# Side-chain replacements in a nanobody designed against a hemerythrin-like protein

Target, a hemerythrin-like domain-containing protein from unclassified Spirochaetota: MPFVEWKDELSVGVQSIDAQHKNLLGIINELHDAMQHGKGKDALFSVFEKMSQYADEHFTYEEKILTDHNYPLLAGQKAQHEEFTRKAEEFKEGFDSGRALISVSVLDFLRDWWVSHIAQSDKKYASFLEGKDVK

Starting nanobody, numbered sequentially rather than by an antibody scheme: DVQLVESGGGLVQPGGSLRLSCAASGDTSGINKMGWYRQAPGKQRELVATISSYGRIRYADSVKGRFTISRDNAKNTVYLQMNSLRPEDTAVYYCNAGGFGPDGEIEHYWGQGTLVTVSS

The predicted pose of the binder on its target:
Amino acid sequence: MPFVEWKDELSVGVQSIDAQHKNLLGIINELHDAMQHGKGKDALFSVFEKMSQYADEHFTYEEKILTDHNYPLLAGQKAQHEEFTRKAEEFKEGFDSGRALISVSVLDFLRDWWVSHIAQSDKKYASFLEGKDVK
Amino acid sequence: DVQLVESGGGLVQPGGSLRLSCAASGDTSGINKMGWYRQAPGKQRELVATISSYGRIRYADSVKGRFTISRDNAKNTVYLQMNSLRPEDTAVYYCNAGGFGPDGEIEHYWGQGTLVTVSS
């Protein structure tokens, strides 16, 4: 059973965004699997960096769609995206300095943050985008 | 295909300024994020700054407050104003455009690079 599982109820009804969400959950599972197989810290950092870069590109993509359609709660979406970005930078700084390792708590944070963000915040814009021909 | 053409590099004294520009041409319809990366000899390419078509901006910590990225969407051109330059800013600066491909993987387009040398 994967560490975090895609469920159809996470869909926001936008094919491109759903694909990106699935890929993000997949990278989180990749990090979990690397840890479970005892990979070294350089390999773990590489997967974490992959996740962080994918997230930034995803936020950029998502915010453009919401901006183009004048989503009224866009400021809230941006605030959550900035919160994740700051936390990811904190983890990366800790890893780079040697003060911290990628741990179970980092995995729990990634899983919990993404599932909650998609299920609650992203689902709000799903209703807003319905009928606006966003693909 | 997207072509990116950088300009504005050169030799400058510490404390000086340069302005880089990068024009995108070709099939630019899918380009949302543009920006600058740099690579010093013997180092990995690192992010400097990015800007989206709607104004999402990211800076590397090492350049915050000194560099300003801006964009002219009508011309598909991105600019990097580099102030208070330091010797450690010496690098080849690459323009980048990025977005998602049809499979949801990130695709990057790169310019040929422009050399910035900060030396007394």
């Amino acid at each position: 059973m994967p560490f975090v599982e895609w469920k159809d109820e996470l869909s926001v009804g936008v094919q491109s965004i759903d694909a990106q969400h699935k890929n993000l959950l997949g990278i989180i599972n990749e990090l979990h699997d690397a840890m479970q197989h005892g990979k070294g810290k350089d390999a773990l950092f590489s997967v974490f960096e992959k996740m962080s870069q994918y997230a930034d590109e995803h936020f950029t993509y998502e915010e453009k769609i919401l901006t183009d359609h004048n989503y009224p709660l866009l400021a809230g979406q941006k605030a959550q995206h900035e919160e994740f970005t700051r936390k990811a930078e904190e983890f990366k700084e800790g890893f780079d300095s040697g003060r911290a390792l990628i741990s179970v708590s980092v995995l729990d944070f990634l899983r919990d943050w993404w599932v909650s963000h998609i299920a609650q915040s992203d689902k709000k814009y799903a209703s807003f985008l319905e009928g606006k021909d966003v693909k | 295909d997207v072509q990116l053409v950088e300009s504005g590099g050169g030799l400058v004294q510490p404390g000086g300024s340069l302005r880089l520009s990068c024009a995108a041409s070709g099939d630019t319809s899918g380009i949302n994020k543009m920006g600058w990366y740099r690579q010093a000899p013997g180092k990995q390419r690192e992010l400097v700054a990015t800007i989206s078509s709607y104004g999402r901006i990211r800076y590397a910590d090492s350049v915050k407050g000194r560099f300003t990225i801006s964009r002219d969407n009508a011309k598909n051109t991105v600019y990097l104003q580099m102030n208070s330059l330091r010797p450690e800013d010496t690098a080849v600066y690459y323009c980048n455009a990025g977005g998602f491909g049809p499979d949801g993987e990130i695709e990057h387009y790169w310019g040929q690079g422009t050399l910035v040398t900060v030396s007394s």

Nothing was measured at the bench; every structure and every effect on binding was computed.

## Step 1. p.Arg56Gln and p.Ile106Asn

Introduced together into the binder, p.Arg56Gln and p.Ile106Asn gave a lower predicted affinity. In CDR2, Arg56 had formed salt bridges with target Asp56, Glu63 and Glu82; in a shifted pose, Gln56 instead hydrogen-bonded to target Ser52 and Asp56. In CDR3, Ile106 had rested against target Tyr54 and Glu57, whereas Asn106 only grazed Glu57. Lost charge pairing was a plausible cause, but the replacements were not separated. The starting design remained the parent sequence.

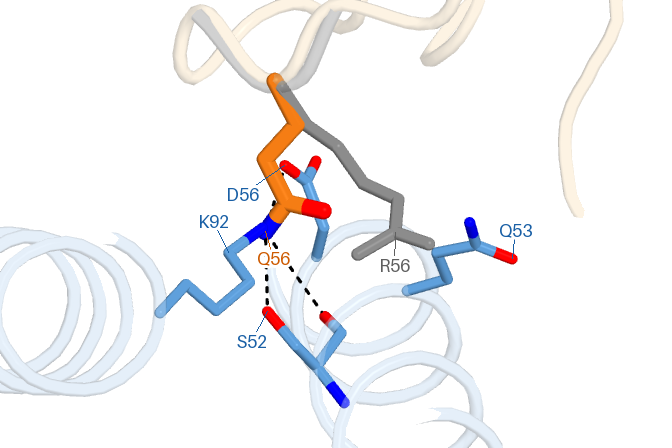
Binder p.Arg56Gln near target Ser52, Gln53 and Asp56, with the old binder overlaid on the new pose, the old side chain gray, the new one orange and target residues blue. Dashes in these pictures mark polar contacts in a single prediction; only those that persist from model to model count as bonds in the text.

## Step 2. p.Arg56Leu

The predicted outcome of p.Arg56Leu was a large loss of binding to the target. Leucine could not supply arginine's salt bridges, and the variant could not be placed reliably on the target. This suggested that the acidic cluster needed a positive partner. The replacement was discarded.

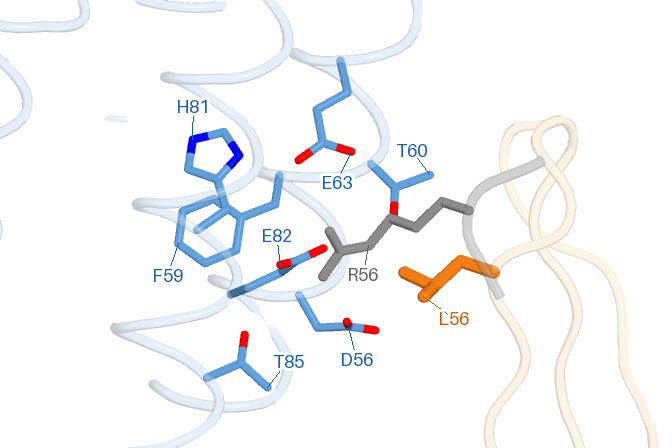
Binder p.Arg56Leu with target Asp56, Thr60, Glu63 and Glu82.

## Step 3. p.Ile106Ala

Expected effect on affinity, p.Ile106Ala: essentially none. Alanine gave up the packing against target Tyr54 and Glu57, and the backbone hydrogen bonds from binder Gly99 and Gly104 also disappeared. These CDR3 contacts were apparently dispensable in this design. The parent sequence kept Ile106.

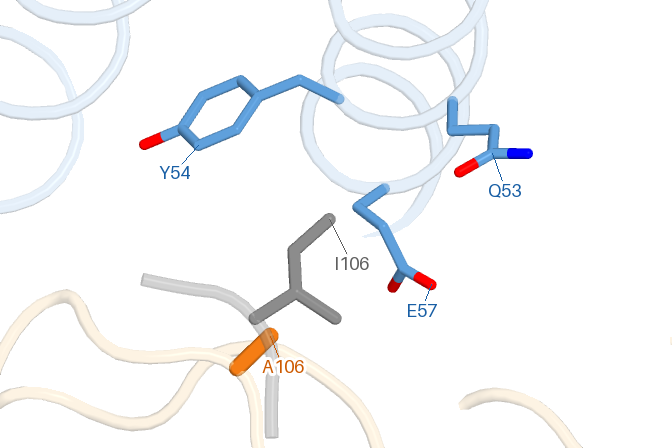
Binder p.Ile106Ala with target Gln53, Tyr54 and Glu57.

## Step 4. p.Gly101Tyr

Given p.Gly101Tyr, modelled binding to the target rose. The CDR3 glycine had made no lasting contact, and tyrosine only brushed target Tyr61, while binder Gly99 and Gly104 lost their backbone hydrogen bonds to the target. The contacts did not explain the gain, although replacing a flexible glycine may have restrained the loop. This variant became the parent sequence.

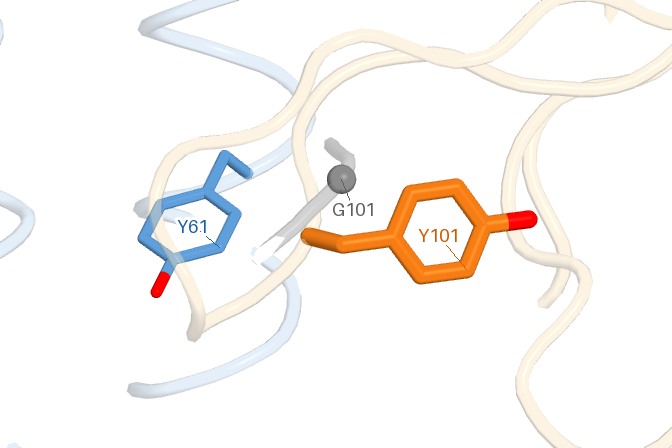
Binder p.Gly101Tyr near target Tyr61, with the old binder overlaid on the new pose.

## Step 5. p.Ser53Thr and p.Arg56Tyr

Applied together, p.Ser53Thr and p.Arg56Tyr were predicted to be strongly detrimental to binding. No trustworthy binding pose emerged. Binder Ser53 had scarcely reached target Lys64, whereas Arg56 had paired with the acidic cluster and lain against target Phe59 and Thr60. Step 2 made the loss of arginine the likelier cause, though threonine was never tested alone. Neither was kept.

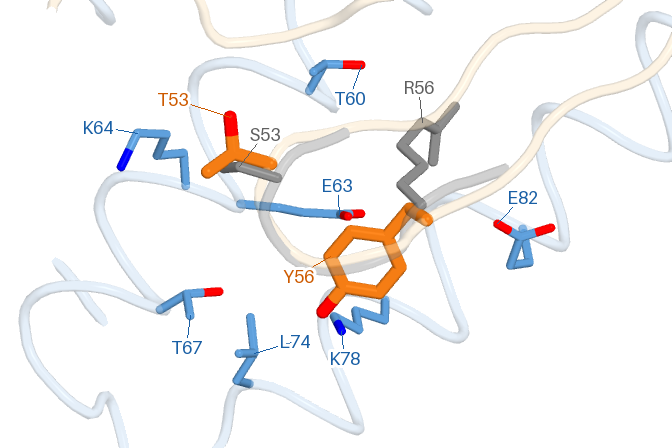
Binder p.Ser53Thr and p.Arg56Tyr, superposed on the earlier pose, with target Thr60, Glu63, Lys64 and Glu82.

## Step 6. p.Pro102Arg

Introduced into CDR3, p.Pro102Arg gave a severely compromised predicted affinity. Proline had lightly touched target Ser16 and Tyr61, and arginine found no stable partner. So small a change in contacts hardly accounted for the result; proline's ring may have held the loop in a useful shape. The parent sequence retained Pro102.

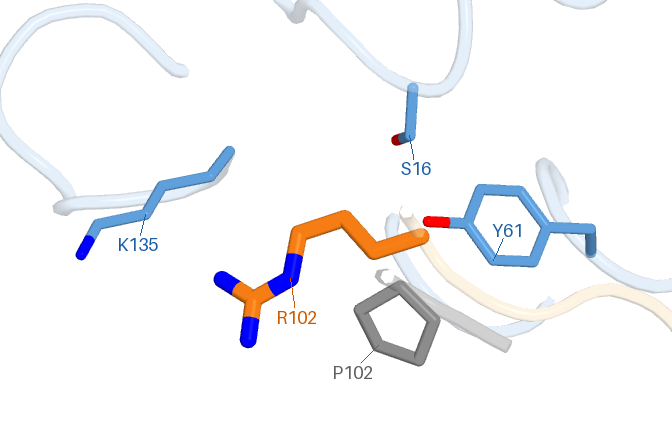
Binder p.Pro102Arg with target Ser16, Tyr61 and Lys135.

## Step 7. p.Glu105Arg and p.Ile106Leu

The computed outcome of p.Glu105Arg with p.Ile106Leu was a gain in binding. Neither residue at binder position 105 held a contact with the target. Ile106 had lost its packing in the parent sequence, and Leu106 restored it against target Tyr54 and Glu57; binder His108 also came to rest on Glu57. Leucine's fit or the charge reversal near an acidic surface could have helped, and neither could be credited alone. Both were carried forward.

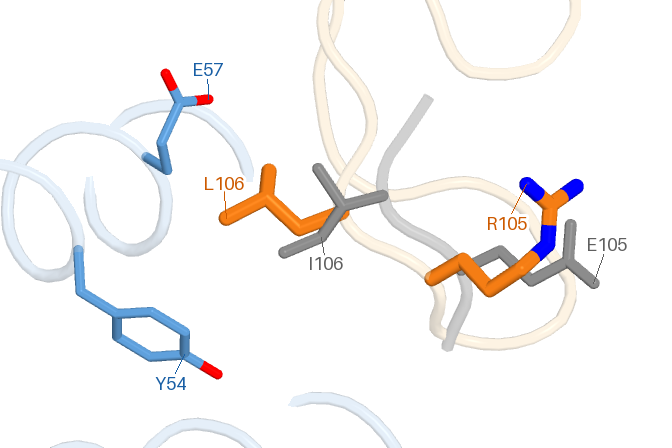
Binder p.Glu105Arg and p.Ile106Leu with target Tyr54 and Glu57.

## Step 8. p.Leu106Phe

Predicted effect on affinity, p.Leu106Phe: strongly detrimental. Leucine had fitted against target Tyr54 and Glu57, but with phenylalanine the binder had no dependable pose. Since the smaller alanine had been tolerated earlier, the bulky, rigid ring was a likely cause. Leu106 stayed.

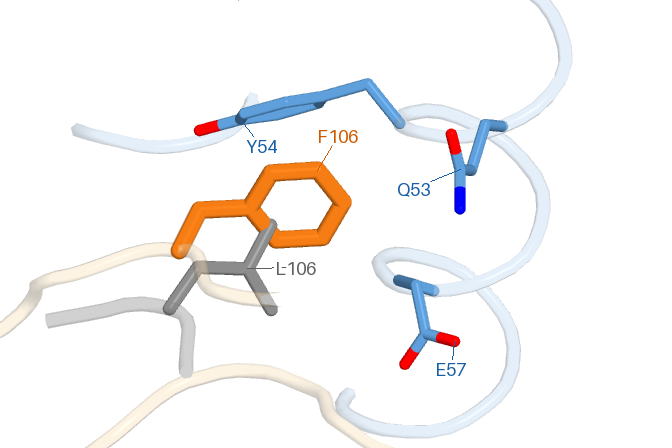
Binder p.Leu106Phe with target Gln53, Tyr54 and Glu57.

## Step 9. p.Ser53Arg

With p.Ser53Arg, computed binding to the target dropped sharply. The CDR2 serine had sat just within reach of target Lys64, and arginine made no persistent contact. Repulsion between the arginine and that lysine was a reasonable inference, though the contacts did not establish it. The replacement was dropped.

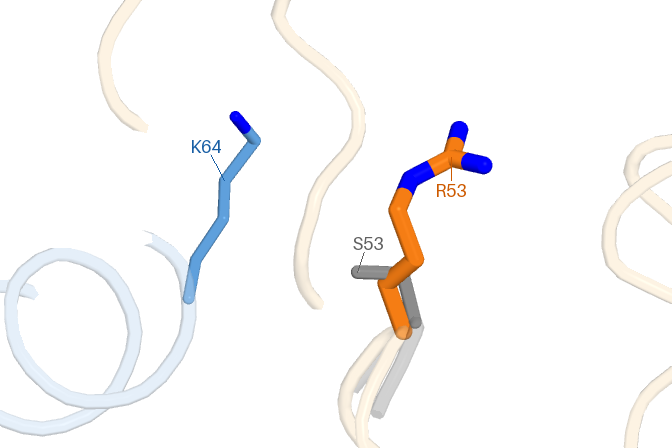
Binder p.Ser53Arg near target Lys64.

## Step 10. p.Lys33Arg

Applied to CDR1, p.Lys33Arg was predicted to be detrimental to binding. Arginine preserved lysine's salt bridges with target Asp56 and Glu57 and added hydrogen bonds to target Thr60 and the Asp56 backbone. Meanwhile, binder Tyr54 lost its packing against target Thr67. The extra bonds brought no benefit, perhaps because the larger group crowded the interface. The parent sequence was unchanged.

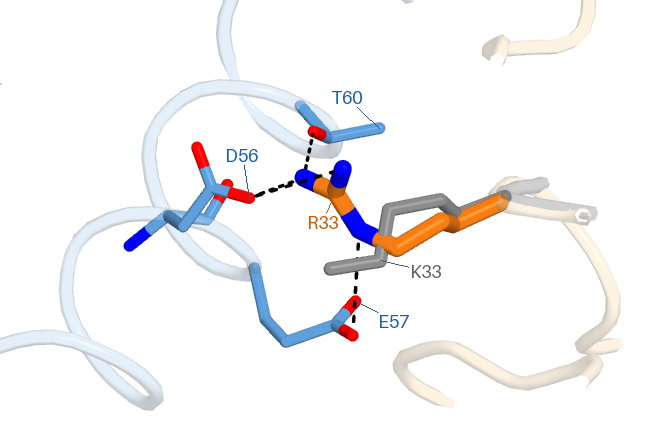
Binder p.Lys33Arg with target Asp56, Glu57 and Thr60.

## Step 11. p.Gly98Thr

Introduced at the base of CDR3, p.Gly98Thr gave an improved predicted affinity. Glycine had offered the target nothing, whereas threonine both packed against target Glu57 and hydrogen-bonded to it. Binder Asn32 also gained bonds to Glu57 and packing on target Tyr61, while binder His108 lost a bond to Glu57 and Leu106 left target Tyr54. A short side chain with a hydroxyl seemed well suited to this carboxylate. Thr98 entered the parent sequence.

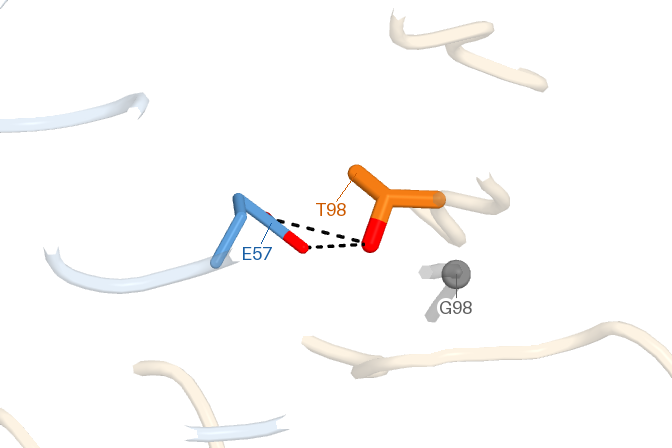
Binder p.Gly98Thr beside target Glu57.

## Step 12. p.Lys33Ser

The modelled outcome of p.Lys33Ser was a gain in binding to the target. Lysine's salt bridges with target Asp56 and Glu57 gave way to a hydrogen bond from serine to Glu57. Binder Arg56 gained a bond to the target Asp56 backbone, binder Arg58 settled against target Thr85, and binder Leu106 returned to target Tyr54. Taken with step 10, this suggested that a small residue let its neighbours seat better, which outweighed the lost charge. Ser33 was carried forward.

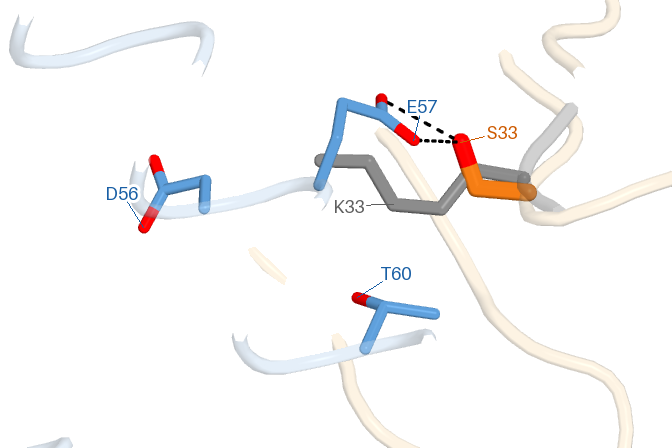
Binder p.Lys33Ser with target Asp56, Glu57 and Thr60.

## Step 13. p.Phe100His

Expected effect on affinity, p.Phe100His: detrimental. In CDR3, phenylalanine had nestled among target Gln20, Tyr54, Glu57, His58 and Tyr61. Histidine no longer reached Tyr54 or His58, and binder Thr98 lost its hydrogen bond to Glu57. The smaller, more polar ring probably filled this aromatic-lined site less well. Phe100 was retained.

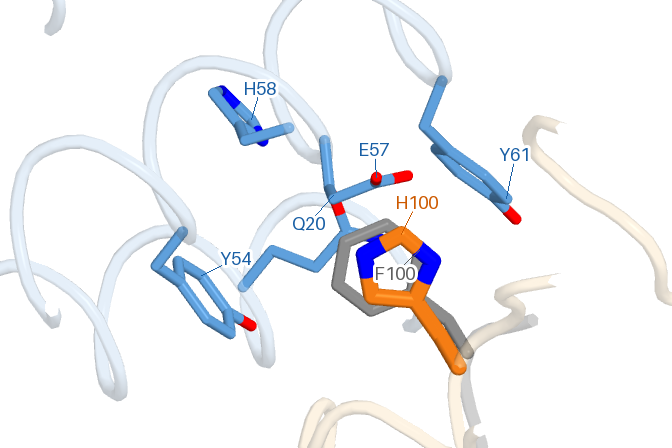
Binder p.Phe100His among target Gln20, Tyr54, Glu57, His58 and Tyr61.

## Step 14. p.Leu106Phe

Given p.Leu106Phe, now in a parent sequence carrying Ser33 and Thr98, predicted binding dropped steeply. This time phenylalanine lay against target Tyr54 and Glu57, just as leucine had, so the contacts did not explain the loss. Agreement with step 8 nevertheless suggested that the ring was poorly accommodated. Leucine was kept.

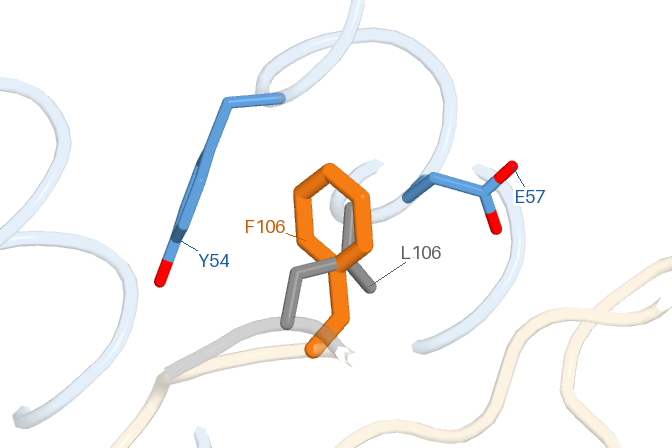
Binder p.Leu106Phe beside target Tyr54 and Glu57.

## Step 15. p.Arg56His

Applied to this binder, p.Arg56His was predicted to be detrimental to binding. Arginine had formed salt bridges with target Asp56 and Glu63 and had contacted target Phe59 and Thr60; histidine sustained none of this. Binder Tyr54 also lost its bond to the target Thr60 backbone. Shorter and mostly uncharged, histidine presumably could not span the acidic patch. Arg56 stayed.

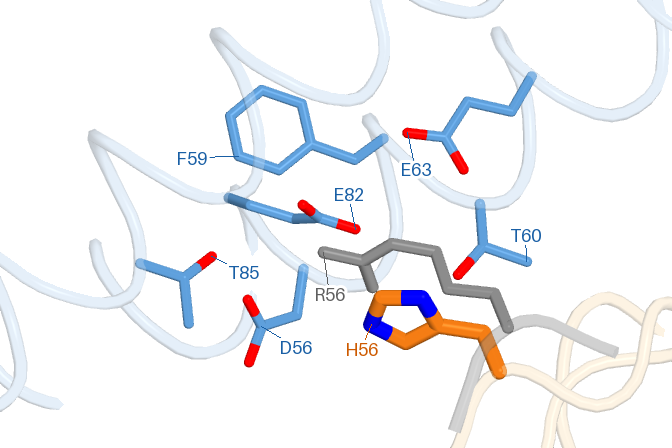
Binder p.Arg56His with target Asp56, Phe59, Thr60 and Glu63.

## Step 16. p.Tyr54Met

Introduced into CDR2, p.Tyr54Met left the predicted affinity about the same. Methionine kept tyrosine's packing against target Thr60, Glu63 and Lys64, but not its hydrogen bonds to Glu63 and the Thr60 backbone. Nearby, binder Ser52 gained a bond to target Thr60 as binder Arg56 lost one. Covering this surface appeared to matter more than bonding to it. The parent sequence kept tyrosine.

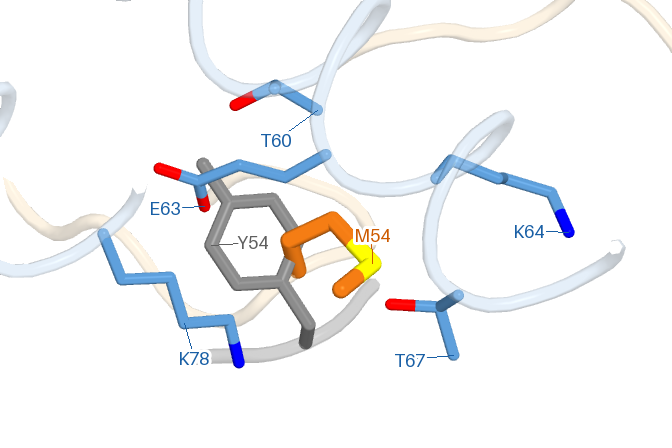
Binder p.Tyr54Met near target Thr60, Glu63 and Lys64, with the old binder overlaid on the new pose.

## Step 17. p.Ser53Tyr

The computed outcome of p.Ser53Tyr was no real change in binding. Tyrosine leaned on target Lys64, which serine had only skimmed. Its neighbour, binder Tyr54, traded contacts with target Thr60 and Glu63 for others with target Thr67 and Asp68, possibly cancelling any benefit. Tolerance of this large residue pointed to charge, rather than size, as the problem in step 9. Ser53 was retained.

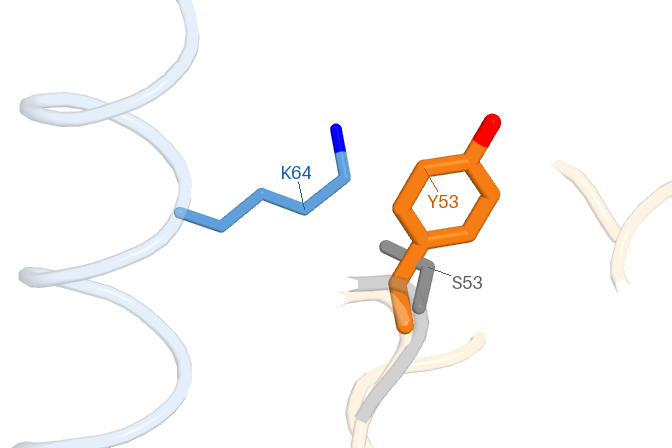
Binder p.Ser53Tyr beside target Lys64.

## Step 18. p.Tyr54Asn

Predicted effect on affinity, p.Tyr54Asn: detrimental. Asparagine still touched target Thr60 and hydrogen-bonded to target Glu63, but lost the packing against Glu63 and Lys64 and the bond to the Thr60 backbone. Binder Arg56 and Arg58 also gave up some contacts. Compared with methionine, this supported a need for a sizeable, largely nonpolar side chain. The replacement was not kept.

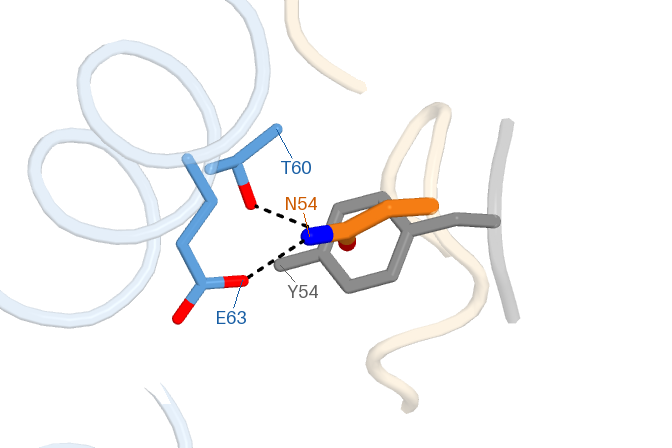
Binder p.Tyr54Asn near target Thr60 and Glu63, with the old binder overlaid on the new pose.

## The resulting design

The best design was the parent sequence established in step 12, carrying p.Lys33Ser, p.Gly98Thr, p.Gly101Tyr, p.Glu105Arg and p.Ile106Leu. It was predicted to bind far better than the starting nanobody, and its interface was modelled with confidence.

Final sequence: DVQLVESGGGLVQPGGSLRLSCAASGDTSGINSMGWYRQAPGKQRELVATISSYGRIRYADSVKGRFTISRDNAKNTVYLQMNSLRPEDTAVYYCNATGFYPDGRLEHYWGQGTLVTVSS

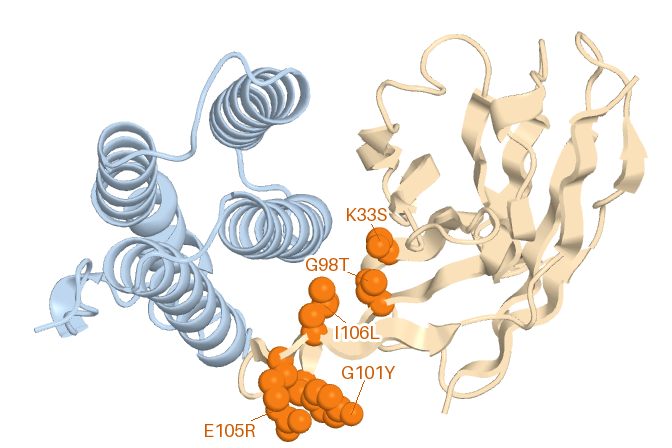
The whole final complex, with the target pale blue, the binder pale orange and side chains differing from the start shown as orange spheres.

## What the predictions favored

On this acidic, helical face, the predictions favored a long, positive side chain at binder position 56, where arginine paired with target Asp56 and Glu63. Every variant lacking it fared worse. Binder Arg58 paired with target Glu82 and Glu89, though it was never varied. Around target Glu57, small hydrogen-bonding residues were preferred: binder Ser33 and Thr98, alongside the unchanged Asn32.

Packing supplied much of the rest. The site lined by target Tyr54, His58 and Tyr61 favored phenylalanine over histidine at binder position 100. Binder position 54 needed enough bulk, from tyrosine or methionine, to cover target Thr60, Glu63 and Lys64. Binder position 106 suited an aliphatic residue, while Tyr101 and Pro102 may have served mainly to shape CDR3.

The changes to avoid in the binder were phenylalanine at 106, asparagine at 54, and arginine at 33, 53 or 102. Even against an acidic target, positive charge was favored only in the right place, and additional hydrogen bonds did not guarantee better predicted binding.